The binder covered a largely helical surface of a BON domain-containing protein from Actinomycetota. Two helical stretches and their adjoining loops presented a mix of alanine, glycine, serine, threonine and larger hydrophobic residues. The binder was an 88-residue minibinder that laid its first two helices against this surface.

Target sequence: MTNMHCGPRHYRIRVRGHLGPTIRSAFPALTACAVDGDTVLTGELTDQAALYGVLATFESLGLELVEVRRFDEREPPAE

Starting design: QNASEERRRAKLRAFYEVLAQLLRRGLEVMNDPSRSKAERRRIADDIDRFVRRIAKHVRKLPNDESREARMIRRLILIILELLPAMRA

In silico complex, binder last:
């Protein structure tokens, strides 16, 4: 088991509804997919501060957060 | 200990990054002759809405002298000044 600070983590963030291309382009580190009428954004964020910043911005933009999960396992990065 | 200050700086950094990407998007739209006027207007209206939401939160900040807060306010003004050109 590696320690708690092992670098970037993959996150899966689900927001209610559709995100158009304009707002998706504002989060280039995240890839968006449509799932059951919602949008699921996945990608690497450098640390917990970066995650907090993204989530705080989503709230400020009026996006409803449905779920936030860490997607990675404890494995080291592929490289 | 300074968890509140760390959260504030993280939020401001994220605001700056989103605003920078919205500006980049607006400039791309202005310089793309293949886009219709209606499409440019829709994109500009989206940018307008998102920037206004961020600006509302930034206005509630205390009279903050941090570099990030100053950069964010400047970026908001630049984007707002570009909106008419995006819609033309």

All structures and binding effects described here were inferred by computation, not observed in experiments. Each trial edited the incumbent, the best design up to that point.

## Trial 1: D46I

The binder's Asp46, in helix 2, rested against the target's Thr22. Swapping in D46I was predicted to leave a weaker binder, and the variant could not be placed reliably on the target. Isoleucine cannot accept a hydrogen bond from a threonine hydroxyl as aspartate can, which may have mattered.

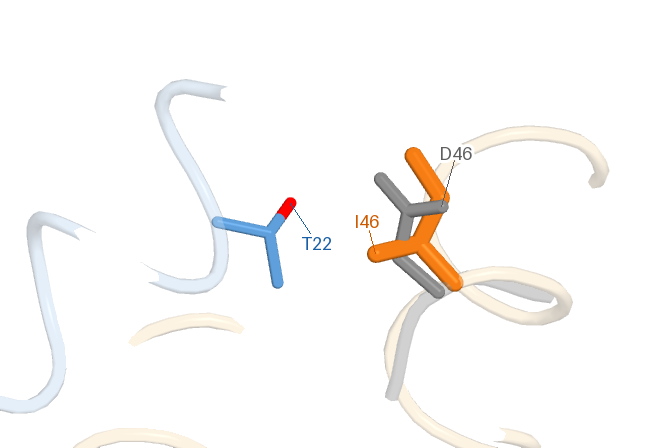
D46I overlaid on the incumbent's pose near target Thr22, with the old side chain gray, the new one orange and the target blue. Here and below, any dashes link polar atoms that lie close in one sampled model; some don't hold up in repeat predictions, and the text doesn't count them.

## Trial 2: K11R and D46T

The binder's Lys11, in helix 1, touched target Ala56, and its Asp46 touched target Thr22. For K11R with D46T, predicted binding was lower, and the binding position was uncertain. Arginine kept the positive charge while threonine removed a negative one, so suspicion fell on position 46, though neither edit was isolated.

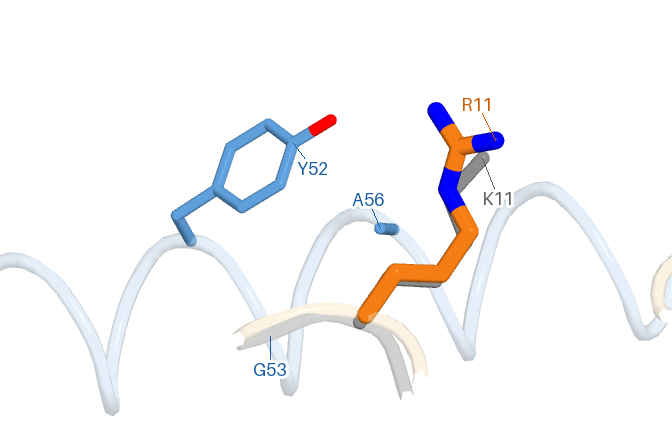
K11R overlaid on the incumbent's pose, with target Tyr52, Gly53 and Ala56.

## Trial 3: Q21T

The binder's Gln21, in helix 1, lay against target Ala26 and Pro28. The Q21T variant was a worse binder than the incumbent in the prediction, with no dependable placement. Threonine branches close to the backbone and lacks an amide, so it may have fitted this edge poorly.

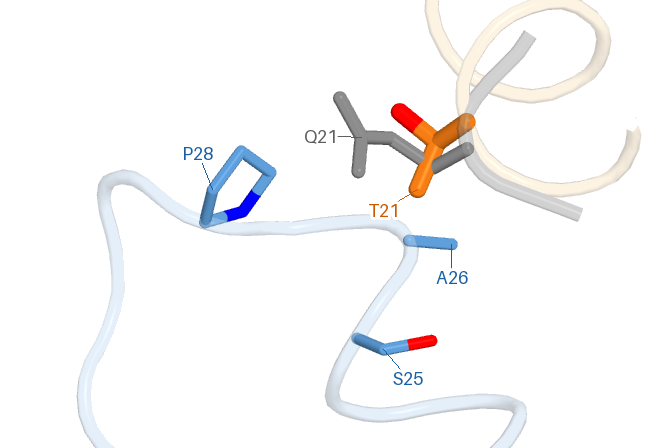
Q21T with target Ser25, Ala26 and Pro28.

## Trial 4: F15L

The binder's Phe15, in helix 1, covered target Thr57 and Ser60. Predicted affinity after F15L was reduced, and the model settled on no clear arrangement. Leucine is also hydrophobic, which suggested that the broad, flat ring itself mattered. The starting design remained the incumbent.

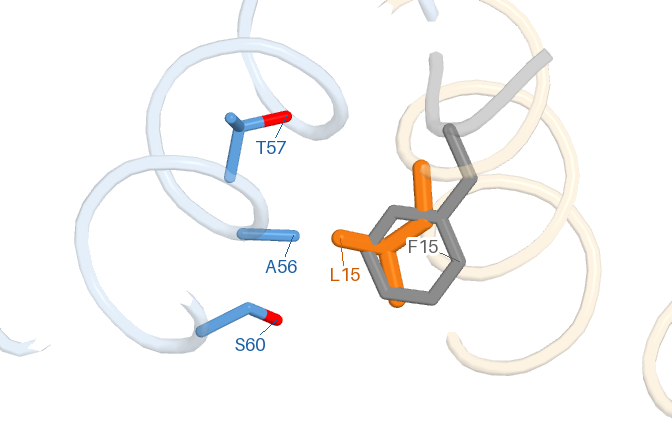
F15L with target Ala56, Thr57 and Ser60.

## Trial 5: Q21N and R25H

The binder's Gln21 touched target Ala26 and Pro28, while its Arg25, a turn further along, only grazed target Pro21, Thr22 and Ser25. Together, Q21N and R25H raised the predicted affinity greatly, and the variant became the incumbent.

Asn21 kept both contacts and added a hydrogen bond to the backbone of target Ala26, while His25 settled against target Thr22 and Ser25. The shorter amide probably sat at a better distance from the backbone, and the compact ring may have packed better than a flexible arginine. Their separate shares were unknown.

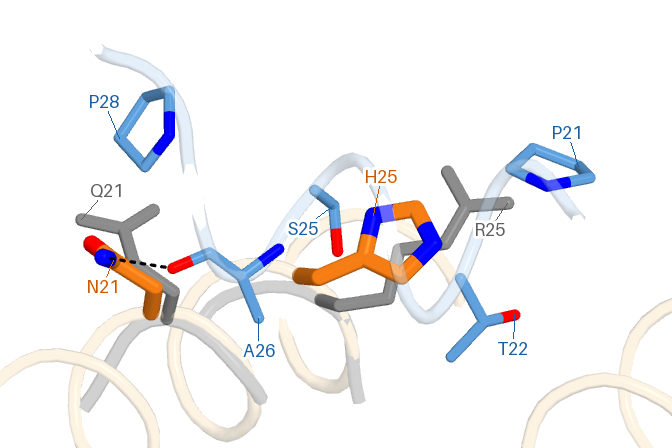
Q21N and R25H with target Pro21, Thr22, Ser25, Ala26 and Pro28.

## Trial 6: R7D and F15Y

The binder's Arg7, in helix 1, leaned on target Tyr52, and its Phe15 on target Thr57 and Ser60. R7D with F15Y made no appreciable difference to predicted binding, so the incumbent stayed.

Asp7 still touched Tyr52, which the binder's Lys11 now also reached. Tyr15 kept the ring's contacts and hydrogen-bonded to Ser60. Either both edits were neutral, or one offset the other.

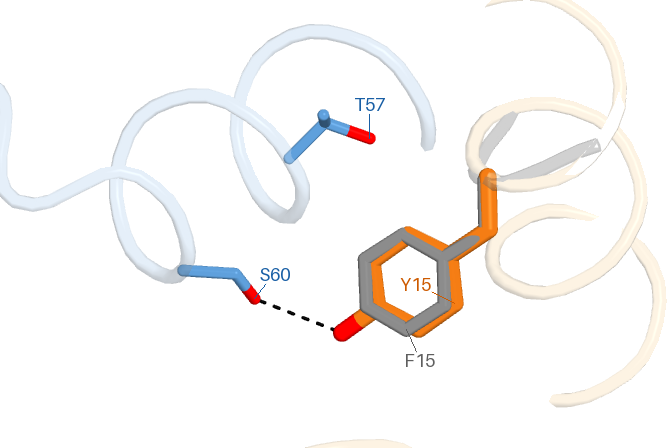
F15Y with target Thr57 and Ser60.

## Trial 7: R7L and H25V

The binder's Arg7 touched target Tyr52, and its His25 touched target Thr22 and Ser25. Swapping in R7L and H25V left a weaker binder in the model.

Leu7 held on to Tyr52, but Val25 merely brushed Ser25, and the binder's Val18 lost contact with target Ala26. Valine was probably too short to replace the histidine, although R7L could have contributed.

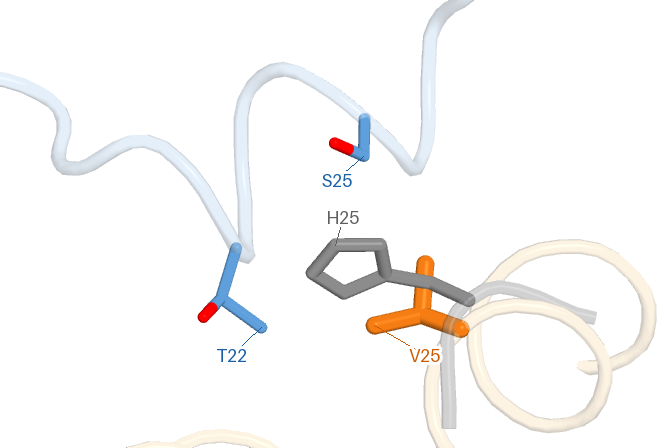
H25V with target Thr22 and Ser25.

## Trial 8: F50M

The binder's Phe50, in helix 2, sat against target Thr22, Ile23 and Leu61. For F50M, computed binding was higher, and the edit was carried forward.

Met50 touched the same residues, and the binder's His25 lost its contact with Thr22, so the contacts did not explain the gain. A flexible hydrophobic chain may have followed this aliphatic patch better than a rigid ring.

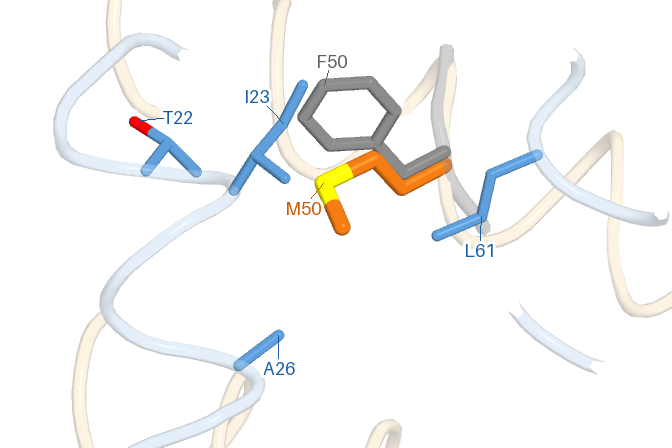
F50M with target Thr22, Ile23, Ala26 and Leu61.

## Trial 9: K11E and N21L

The binder's Lys11 touched target Ala56, while its Asn21 lay against target Ala26 and Pro28 and hydrogen-bonded to the Ala26 backbone. The variant with K11E and N21L was predicted to be a far worse binder than the incumbent, and its placement was unreliable. Leucine's side chain cannot make that bond, but the charge reversal at position 11 was an equally open explanation.

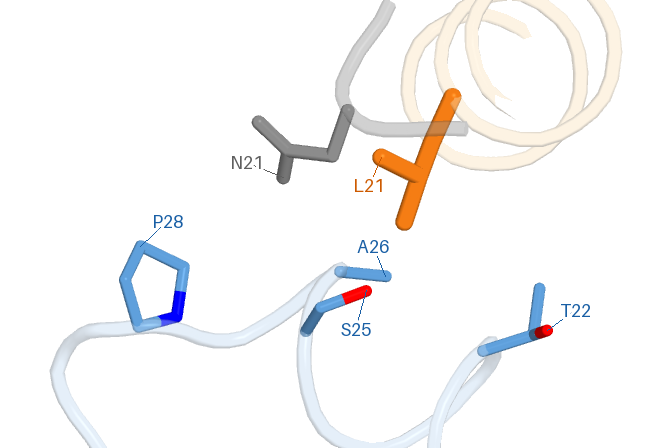
N21L with target Thr22, Ser25, Ala26 and Pro28.

## Trial 10: A10M

The binder's Ala10, in helix 1, faced target Ala49. Modelled affinity after A10M was sharply reduced.

Met10 kept Ala49 and also reached target Tyr52, so the added contact brought no benefit overall. The longer side chain probably crowded a spot where the helices approached closely.

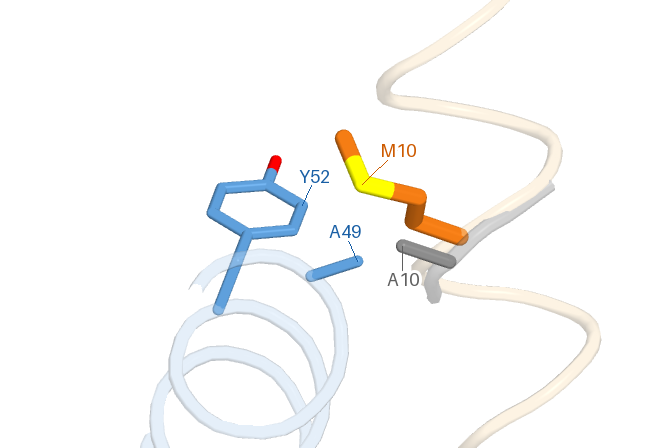
A10M with target Ala49 and Tyr52.

## Trial 11: F15Y and I43V

The binder's Phe15 covered target Thr57 and Ser60, and its Ile43, in helix 2, grazed target Thr22. Relative to the incumbent, F15Y with I43V raised the predicted affinity, and both edits were kept.

Tyr15 preserved the packing and hydrogen-bonded to Ser60, Val43 still only grazed Thr22, and the binder's His25 regained its contact with Thr22. The hydroxyl was a plausible source of the gain, but F15Y had brought no net benefit alongside R7D and was never tried alone.

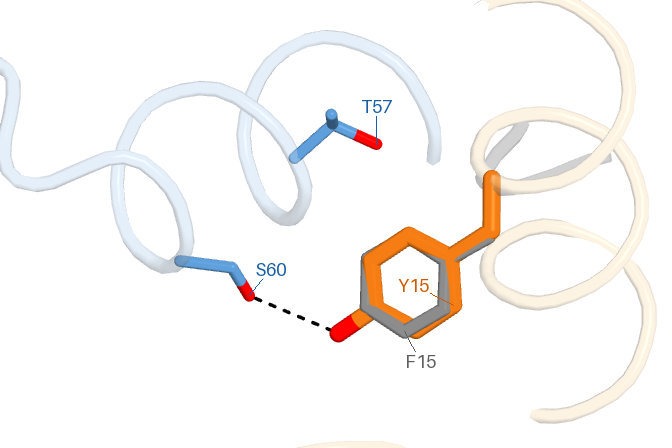
F15Y with target Thr57 and Ser60.

## Trial 12: K11A and M71E

The binder's Lys11 touched target Ala56, whereas its Met71, in helix 3, had no lasting contact with the target. K11A with M71E made the design bind worse in the prediction.

Ala11 only skimmed target Tyr52, Gly53 and Ala56, and Glu71 stayed off the interface. Losing the lysine's reach or charge was a likely cause, though M71E might have disturbed the binder's own fold.

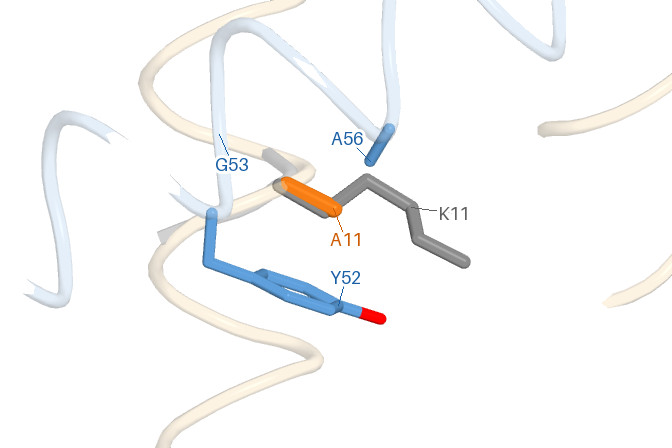
K11A with target Tyr52, Gly53 and Ala56.

## Trial 13: D46R and I47M

In the incumbent, the binder's Asp46 both packed against and hydrogen-bonded to target Thr22, which the neighboring Ile47 just brushed. Swapping in D46R and I47M was predicted to leave a much weaker binder, with no trustworthy placement. A long, positive arginine was unlikely to reproduce the aspartate's bond, although I47M could not be cleared.

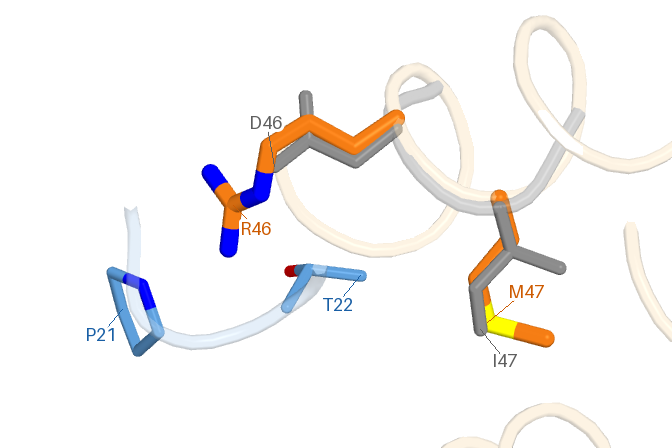
D46R and I47M overlaid on the incumbent's pose, with target Pro21 and Thr22.

## Trial 14: L23Y and H57K

The binder's Leu23, in helix 1, made no regular target contact, and its His57, in helix 2, touched target Ser60. For L23Y with H57K, predicted binding was steady, and the incumbent stayed.

Tyr23 remained off the interface, and Lys57 took over the Ser60 contact, which apparently did not require a ring.

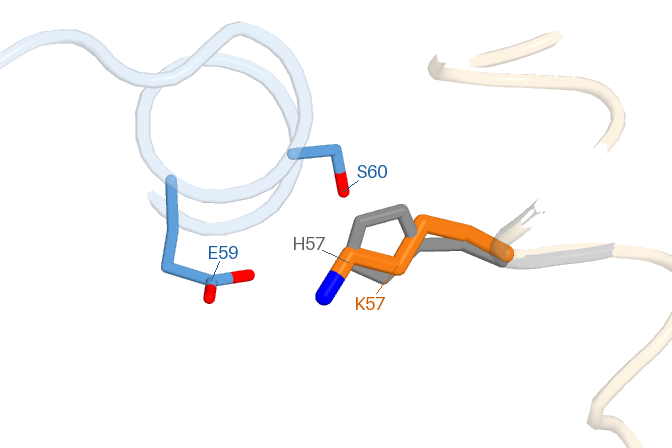
H57K with target Glu59 and Ser60.

## Trial 15: A14G and A69V

The binder's Ala14, in helix 1, sat against target Gly53, while its Ala69, in helix 3, lay off the interface. The variant with A14G and A69V was modelled as about as good a binder as the incumbent and was not kept.

Gly14 only skimmed target Gly53 and Thr57, Val69 gained no contact, and the binder's Ala10 reached target Tyr52. A slightly closer approach may have made up for the missing methyl group.

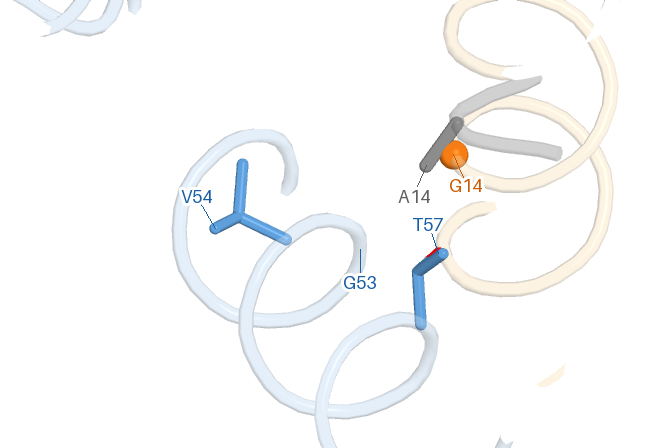
A14G with target Gly53, Val54 and Thr57.

## Trial 16: V18A

The binder's Val18, in helix 1, touched target Ala26, Phe27 and Thr57. Predicted affinity after V18A was essentially unchanged, so valine stayed.

Ala18 made only glancing contact with those residues, while the binder's Met50 picked up target Thr22. That repacking, or alanine's preference for helices, may have offset the lost bulk.

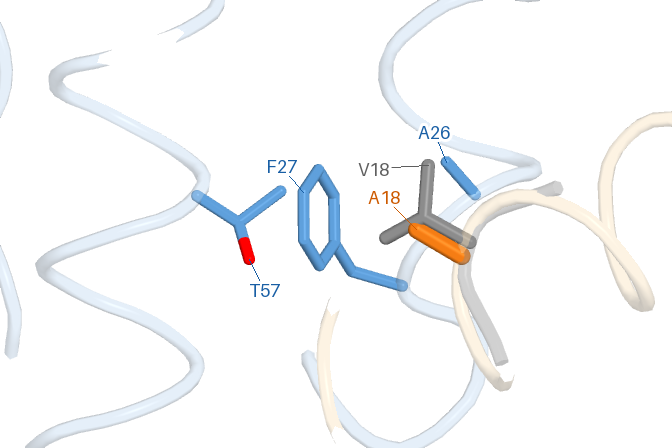
V18A with target Ala26, Phe27 and Thr57.

## Trial 17: Y15Q

The binder's Tyr15 covered target Thr57 and Ser60 and hydrogen-bonded to the serine. Y15Q lowered the predicted affinity greatly.

Gln15 hardly reached either residue, and the bond disappeared. With leucine also faring worse earlier, this suggested that neither polarity nor hydrophobicity could substitute for the aromatic ring.

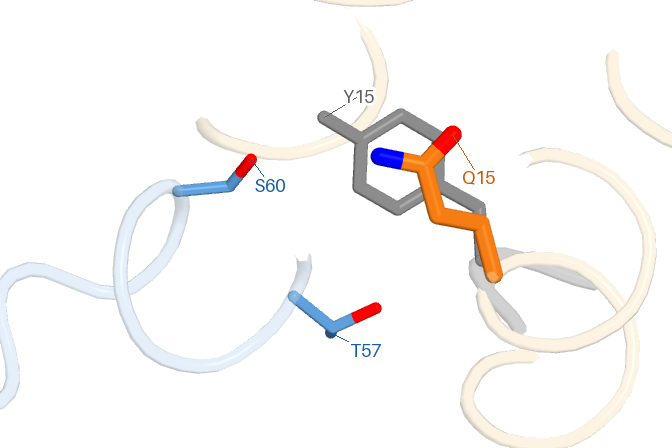
Y15Q with target Thr57 and Ser60.

## Trial 18: L22N and D46E

The binder's Leu22, in helix 1, rested on target Ala26, and its Asp46 hydrogen-bonded to target Thr22. L22N with D46E made the design bind far worse in the model, and left its position unresolved. Asparagine put a polar group at a hydrophobic contact, while glutamate kept the charge but lengthened the reach. Either could have been responsible.

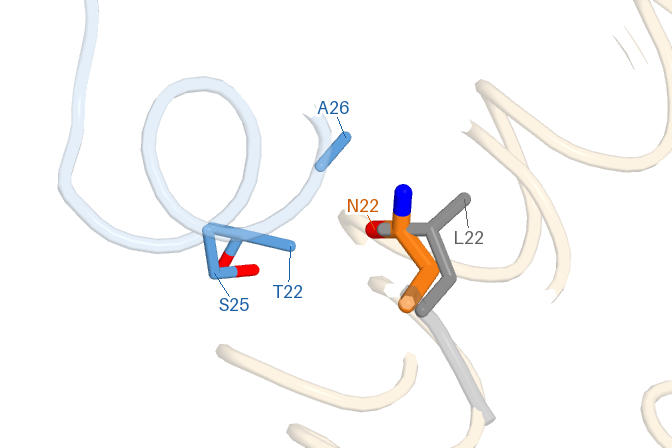
L22N overlaid on the incumbent's pose, with target Thr22, Ser25 and Ala26.

## Trial 19: I76V

The binder's Ile76, in helix 3, had no persistent target contact. Swapping in I76V left a roughly equal binder in the prediction, and the incumbent stayed. Val76 was also off the interface, where trimming one methyl group presumably mattered little.

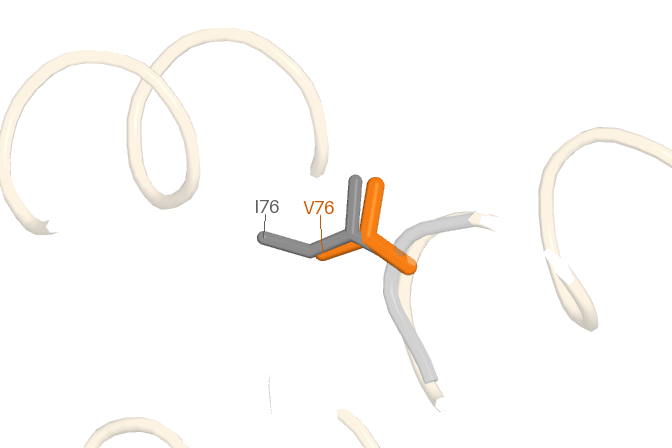
I76V, with no target residue near enough to be drawn.

## What the target wanted

The best design came from trial 11 and carried F15Y, Q21N, R25H, I43V and F50M. It had a confidently modelled interface and was predicted to bind far better than the start.

Final design: QNASEERRRAKLRAYYEVLANLLRHGLEVMNDPSRSKAERRRVADDIDRMVRRIAKHVRKLPNDESREARMIRRLILIILELLPAMRA

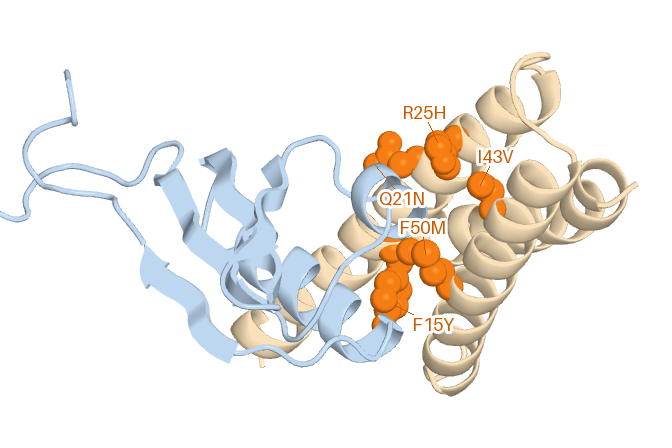
The final complex, with the target pale blue, the binder pale orange and side chains that differ from the start as orange spheres.

On the binder's helix 1, the predictions favored a small residue at position 10 against target Ala49, and an aromatic ring at 15 over target Thr57 and Ser60, with tyrosine adding a hydrogen bond. They favored the pairing of Asn21, bonded to the target's Ala26 backbone, with His25 against target Thr22 and Ser25. Paired edits gave weaker support for keeping the binder's Lys11 and Leu22.

On helix 2, they favored Asp46 beside target Thr22, since every variant replacing it fared worse, and a flexible, hydrophobic Met50 against target Ile23 and Leu61. The binder's Arg53 and Ile54 also touched Leu61 but were never varied.

Binder positions 14, 18 and 57 appeared tolerant of the changes tried. The predictions argued against bulk at position 10, losing the ring at 15, giving up the amide at 21, and replacing the aspartate at 46.